Client: The site on this copper-binding protein mixes greasy strand side chains with polar groups and loops. How can a nanobody cover the former without stranding the latter away from water?
The target is: MINTIQAHVIGASRYSMDNGVKGAKVTIMQPSAQDNENQLGNQVSTMSAPYEILDQLHAFAPHMPCPLELDIEFRASGGKATMHVLAARKPSATGGQQQPASNGDKK
The starting nanobody, numbered sequentially along its chain, is: EVQLVESGGGLVQAGGSLRLSCVASGITIKNHWMAWYRQPPGNERDWVATIGGDKKIYADSVKGRFTVSRDNAKNTLYLQMNSLEPEDTATYYCWDFNNQIWGQGTLVTVSS

Predicted complex (target, then binder):
Amino acid sequence: MINTIQAHVIGASRYSMDNGVKGAKVTIMQPSAQDNENQLGNQVSTMSAPYEILDQLHAFAPHMPCPLELDIEFRASGGKATMHVLAARKPSATGGQQQPASNGDKK
Amino acid sequence: EVQLVESGGGLVQAGGSLRLSCVASGITIKNHWMAWYRQPPGNERDWVATIGGDKKIYADSVKGRFTVSRDNAKNTLYLQMNSLEPEDTATYYCWDFNNQIWGQGTLVTVSS
Repeated sequence: MINTIQAHVIGASRYSMDNGVKGAKVTIMQPSAQDNENQLGNQVSTMSAPYEILDQLHAFAPHMPCPLELDIEFRASGGKATMHVLAARKPSATGGQQQPASNGDKK
Repeated sequence: EVQLVESGGGLVQAGGSLRLSCVASGITIKNHWMAWYRQPPGNERDWVATIGGDKKIYADSVKGRFTVSRDNAKNTLYLQMNSLEPEDTATYYCWDFNNQIWGQGTLVTVSS
């Protein structure tokens, strides 16, 4: 079951072991709640992903941390739950676009 | 000393409702990505619902019947389960993705 979320992606890494096991992880952040006295800054979560996810993320690397639209599954295996990233892309534009001022209105 | 404790499970007839609670201690869960999973007898844990900030996401099998929510003042995650079916019979667990911990589970049995 695939669900699409928007998340602030900090980075990603991948691994390929001699026994043929390979995969990746994708790290996201969210701001701490303003009224949460026990948290400061940003909180992080790590997602699993296939090895090839870095091919989709490569173009976004100069802009990280950045918001991306992620297709994910929620999995449980090996005694843990994970968010597993299947695809990544630019966030969808909302109707009535809000553009950055630099290129959209002062060319 | 960090723990999640579920409660509210029990025996209910098909079509009935239950509300599960997951009380957190030793951590503050506000804005955490948290989820409910369930383990039917003899099966692996299946995802039910996730809450992250304001985002709420549901498995197709529970959409429209289940609602995940959070009360930050009580540091508690909830699962409201309506229109229960025998296939909803399972032990329900809460999970905190930020701290990577499970609760102990609460058993829900839905009789036909």

Consultant: That depends on each side chain's shape and chemistry. All structures here, and all verdicts on whether a swap helps, harms or leaves binding alone, are computed rather than measured.

Client: The first step is Lys30Thr/Ile57Lys in the binder. What happens?

Consultant: Predicted affinity is far lower, and no reliable binding mode emerges. Lys30 in CDR1 had a salt bridge to target Asp35, while Ile57 in CDR2 lay against target Asn3 and Phe74. Losing the charge pair or putting charge beside the ring could each be responsible.

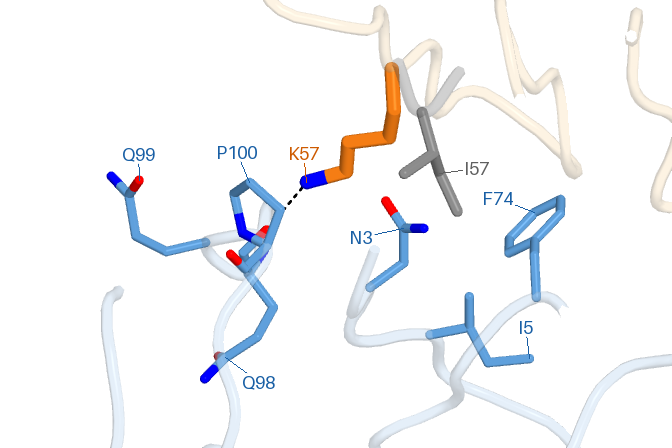
Ile57Lys near target Asn3, Ile5 and Phe74, with the old side chain gray, the new one orange and target residues blue. Throughout, dashed lines are the polar contacts of just the one model drawn; some don't hold up in repeat predictions, and the text doesn't count them.

Client: And Ala59Glu/Phe97Ile?

Consultant: It ranks far worse, with no trustworthy placement. Ala59 in CDR2 only grazed target Met1, but Phe97 in CDR3 covered target Phe74, Ala81, Thr82 and Met83. Isoleucine may not replace that broad ring, though the added acid could also matter.

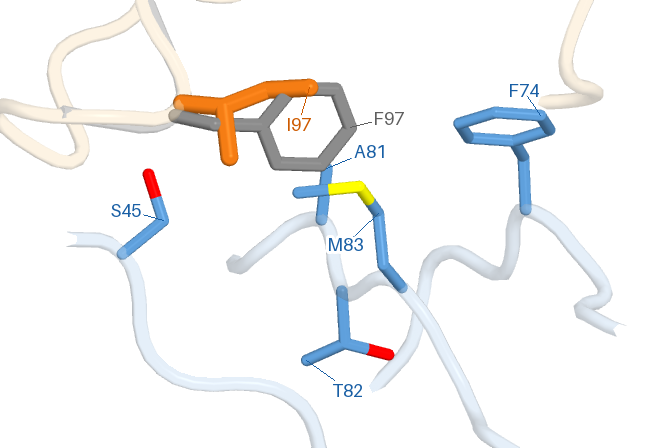
Phe97Ile, laid onto the earlier pose, near target Phe74, Ala81, Thr82 and Met83.

Client: What about Thr28His in CDR1?

Consultant: The prediction is essentially unchanged. Histidine rests against the target's loop residue Asn36 as threonine did, so the larger side chain apparently adds little.

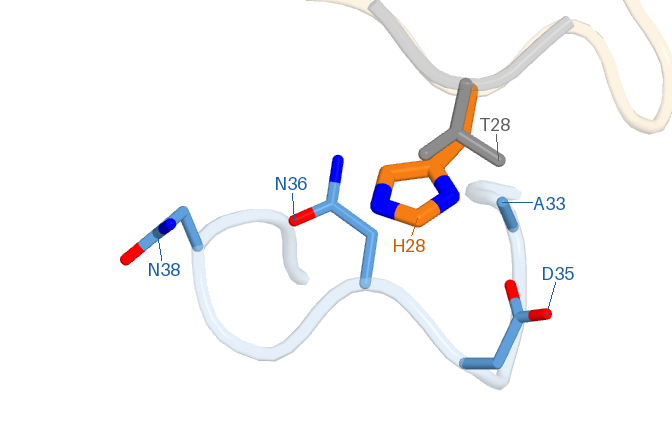
Thr28His near target Asp35, Asn36 and Asn38.

Client: How does Ile57Arg fare?

Consultant: It comes out far behind in the prediction, and the complex becomes uncertain. This swap stands alone, suggesting that a long, charged side chain suits the spot beside target Asn3 and Phe74 poorly.

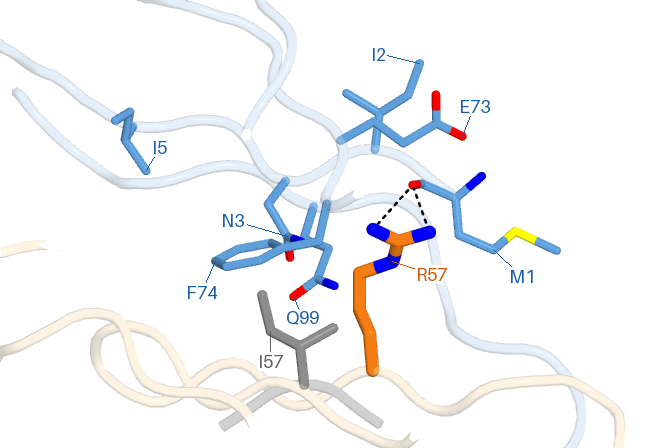
Ile57Arg near target Asn3, Ile5 and Phe74.

Client: And Thr50Met in CDR2?

Consultant: That is computed to be strongly unfavorable, leaving no credible docked arrangement. Thr50 sat against target Phe74. Methionine can suit an aromatic neighbor, but there may be too little room here.

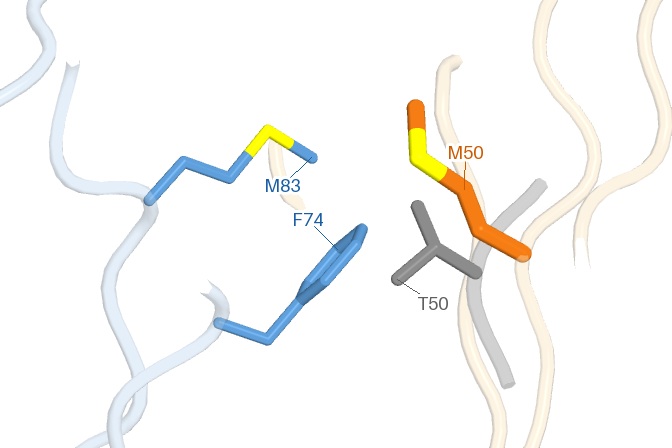
Thr50Met near target Phe74 and Met83.

Client: What does Phe97Leu/Asn98Leu do to CDR3?

Consultant: Predicted affinity is much lower, without a dependable pose. The pair removes both the ring lying against target Phe74 and Met83 and the amide that hydrogen-bonded to target Ser45. Their effects cannot be separated.

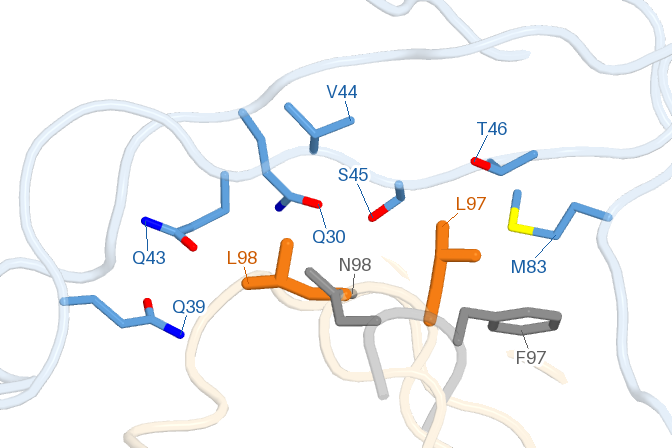
Phe97Leu/Asn98Leu near target Gln30, Ser45 and Met83.

Client: What about Thr28Ile?

Consultant: It ranks about level with the running best, still the starting design. Isoleucine also touches target Asn36, so this position seems to accept polar and nonpolar side chains alike.

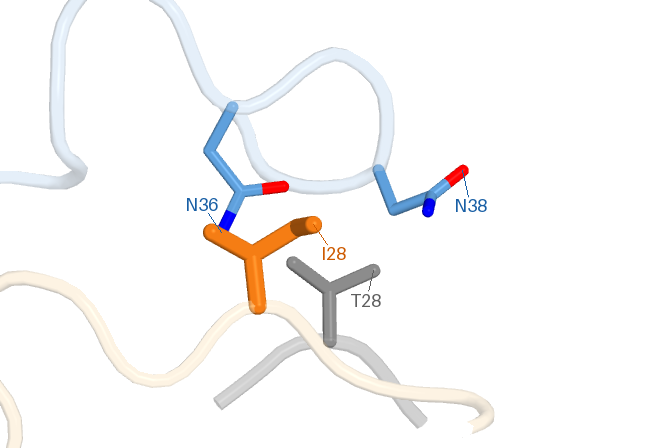
Thr28Ile near target Asn36 and Asn38.

Client: And Asn31Gly/Tyr58Arg?

Consultant: The prediction hardly moves. Binder residue 31 in CDR1 hydrogen-bonds to target Gln30 through its backbone, which glycine preserves. Tyr58 in CDR2 only brushed target Met1 and Asn3, and arginine finds no lasting partner, so little seems at stake.

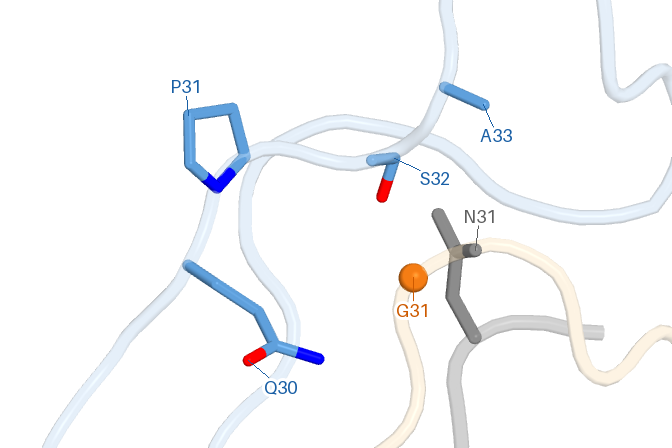
Asn31Gly near target Gln30, Pro31, Ser32 and Ala33.

Client: How about Thr50Ile?

Consultant: It ranks far worse, and the binder has no convincing placement. Isoleucine keeps threonine's branching but is larger and lacks the hydroxyl. Taken with methionine, this suggests that the position beside target Phe74 needs small size, the hydroxyl, or both.

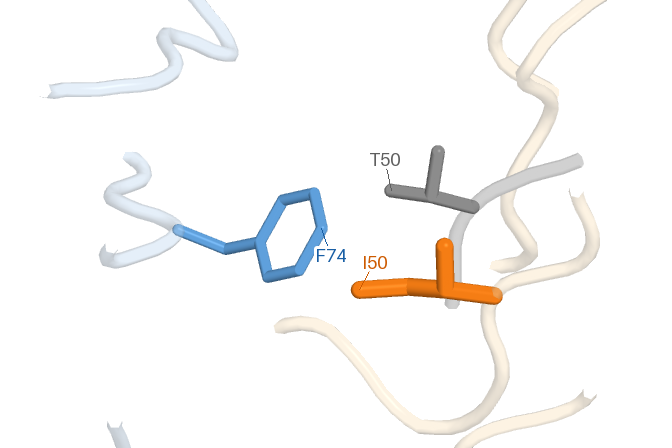
Thr50Ile beside target Phe74.

Client: And Ile57Leu?

Consultant: Predicted affinity is higher, and this becomes the running best. Leucine meets the same target residues, Asn3 and Phe74, so no new partner explains the gain. It stays nonpolar, unlike lysine or arginine, and its branch, one carbon farther out, may fit the surface more comfortably.

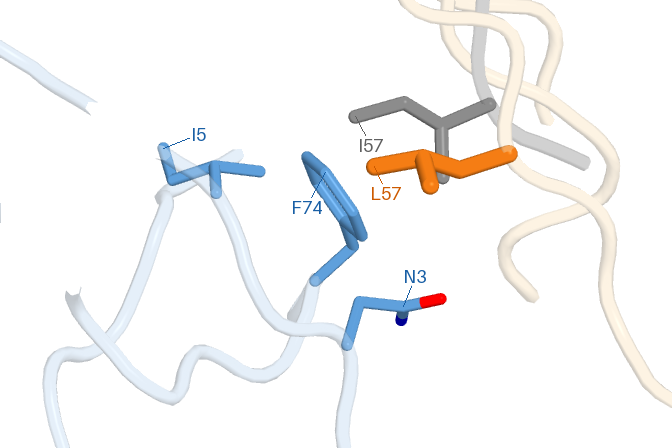
Ile57Leu near target Asn3, Ile5 and Phe74.

Client: With Leu57 in place, what does Phe97Trp do?

Consultant: It comes out behind in the prediction. Tryptophan still covers target Phe74, Ala81, Thr82 and Met83, but the binder shifts. Its Thr28, Lys30 and Asn31 lose contacts with target Asn36, Ala33 and Gln30, respectively. The larger ring seems to be accommodated at CDR1's expense.

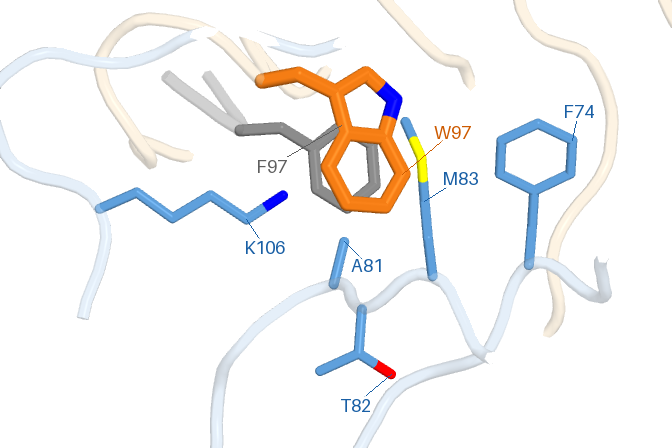
Phe97Trp near target Phe74, Ala81, Thr82 and Met83.

Client: What about Ala59Val?

Consultant: The computed effect is neutral. Valine, like alanine, merely skims target Met1, so the extra carbons apparently find little to bury.

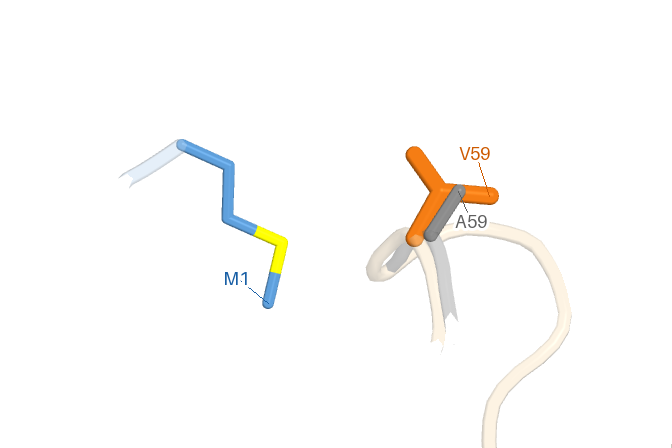
Ala59Val beside target Met1.

Client: And Thr28His, now alongside Leu57?

Consultant: It ranks about the same as the running best, so threonine stays. Histidine keeps the contact with target Asn36 and adds a hydrogen bond to target Asn38. Such a bond may do little more than replace one with water.

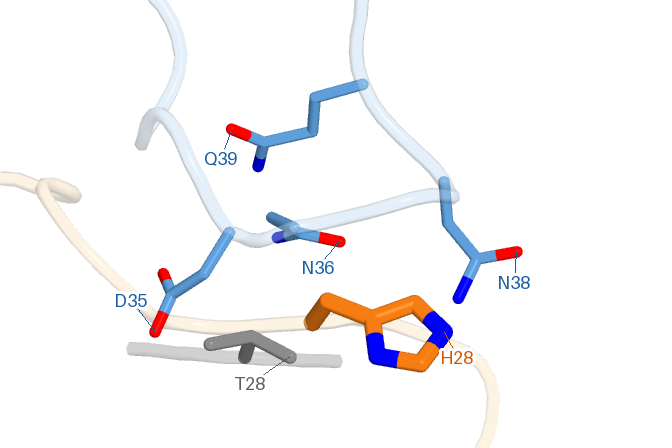
Thr28His near target Asp35, Asn36, Asn38 and Gln39.

Client: What happens with Gly52Asn in CDR2?

Consultant: It is computed to be favorable and joins Leu57 in the running best. Glycine had no stable contact, whereas asparagine hydrogen-bonds to target Gln30, and binder Trp33 gains contact with target Ile28. The amide plausibly satisfies a polar group beside the hydrophobic patch and helps seat the tryptophan.

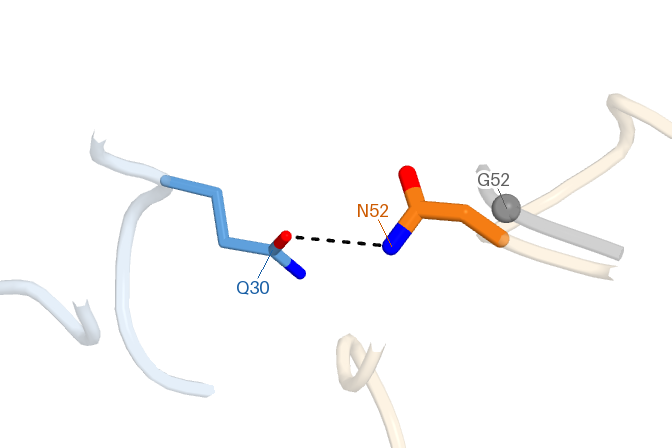
Gly52Asn beside target Gln30.

Client: And His32Gln/Lys55Leu on top of that?

Consultant: The pair comes out ahead in the prediction, and both swaps enter the running best. In CDR1, His32 hydrogen-bonded to target Gln39, while glutamine has no regular partner. In CDR2, Lys55 hydrogen-bonded to the backbone of target Thr4, while leucine lies against target Ile5. Binder Thr28 also loses a hydrogen bond to target Asn36. New hydrophobic contact may outweigh the lost bonds, but neither swap can be credited alone.

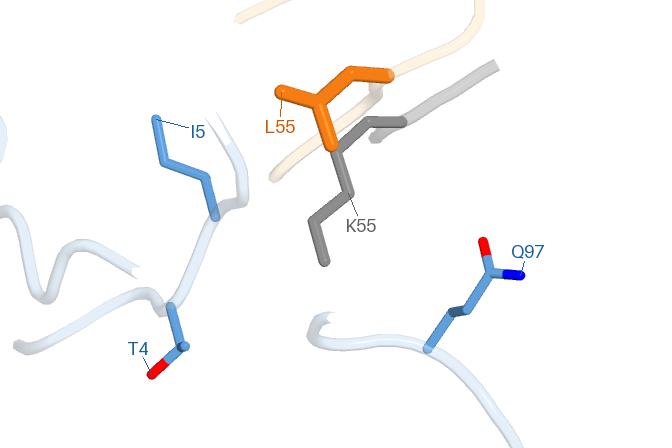
Lys55Leu near target Thr4 and Ile5.

Client: What about Leu55Gln?

Consultant: Predicted affinity is lower, so leucine stays. Glutamine still touches target Ile5, reaches target Gln6 and hydrogen-bonds to its backbone, and binder Leu57 gains contact with Ile5 too. Those additions don't explain the decline. Perhaps a polar group is costly to remove from water beside Ile5, which would also fit the earlier lysine.

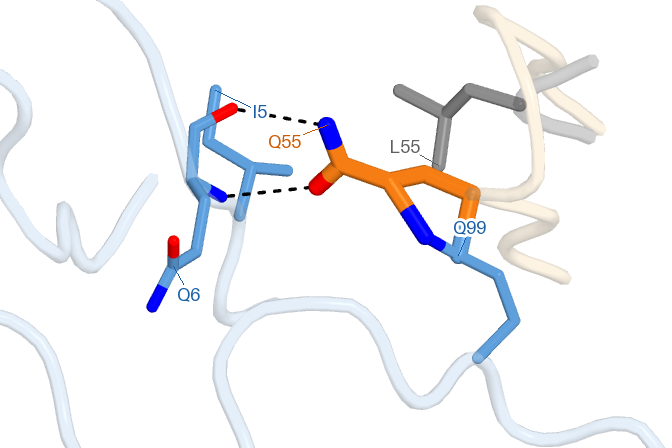
Leu55Gln near target Ile5 and Gln6.

Client: And Leu57Val/Phe97Arg?

Consultant: It ranks far worse, with no well-defined complex. Both binder positions touched target Phe74. Valine shortens the reach of one, and arginine brings charge to the other's largely nonpolar patch, so either or both could be at fault.

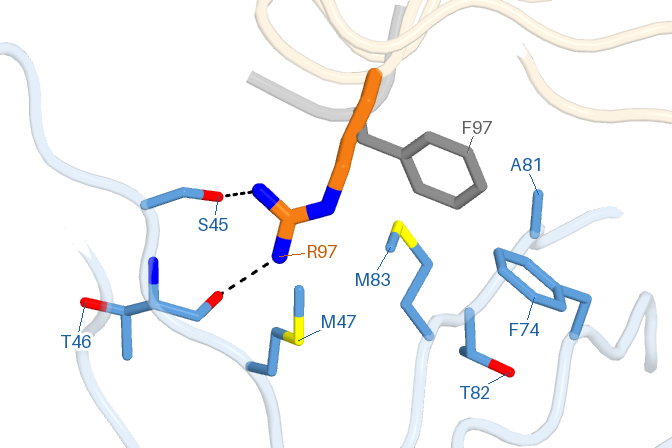
Phe97Arg near target Phe74, Ala81, Thr82 and Met83.

Client: Which design is best overall?

Consultant: The one carrying His32Gln/Gly52Asn/Lys55Leu/Ile57Leu. It ranks far better than the start, and its interface is predicted with confidence.
Its sequence is: EVQLVESGGGLVQAGGSLRLSCVASGITIKNQWMAWYRQPPGNERDWVATINGDLKLYADSVKGRFTVSRDNAKNTLYLQMNSLEPEDTATYYCWDFNNQIWGQGTLVTVSS

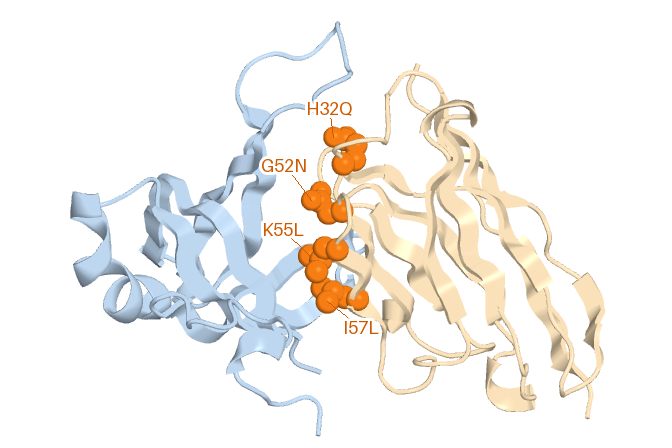
The final complex, with the target pale blue, the binder pale orange and side chains that differ from the start as orange spheres.

Client: So what does this target want from a binder?

Consultant: The predictions favor closely fitted nonpolar cover around target Phe74, Met83 and Ile5. That means binder Phe97 at the center, small Thr50 beside it, and leucines at binder positions 55 and 57. Polar groups are favored where they have a nearby partner, as binder Asn52 has in target Gln30. Binder Asn98 likewise bonds to target Ser45, though it is never swapped alone.

Other modelled contacts go untested. Binder Trp33 meets target Ile28, Gln30 and Met83, and framework Trp47 meets target Met1 and Phe74. Binder Tyr37, Trp95 and Trp102 gather around target Ala81, with Tyr37 and Trp102 also bonding to the target's backbone.

Binder positions 28, 31, 58 and 59 tolerate some change without a predicted gain. The predictions argue against larger nonpolar side chains at binder position 50, positive charge at 57, glutamine at 55 and a bigger ring at 97. Every design lacking an aromatic ring at 97 also ranks far worse, though each carries a second swap. Nor do they reward every added hydrogen bond, so judge each by its surroundings and by what it replaces.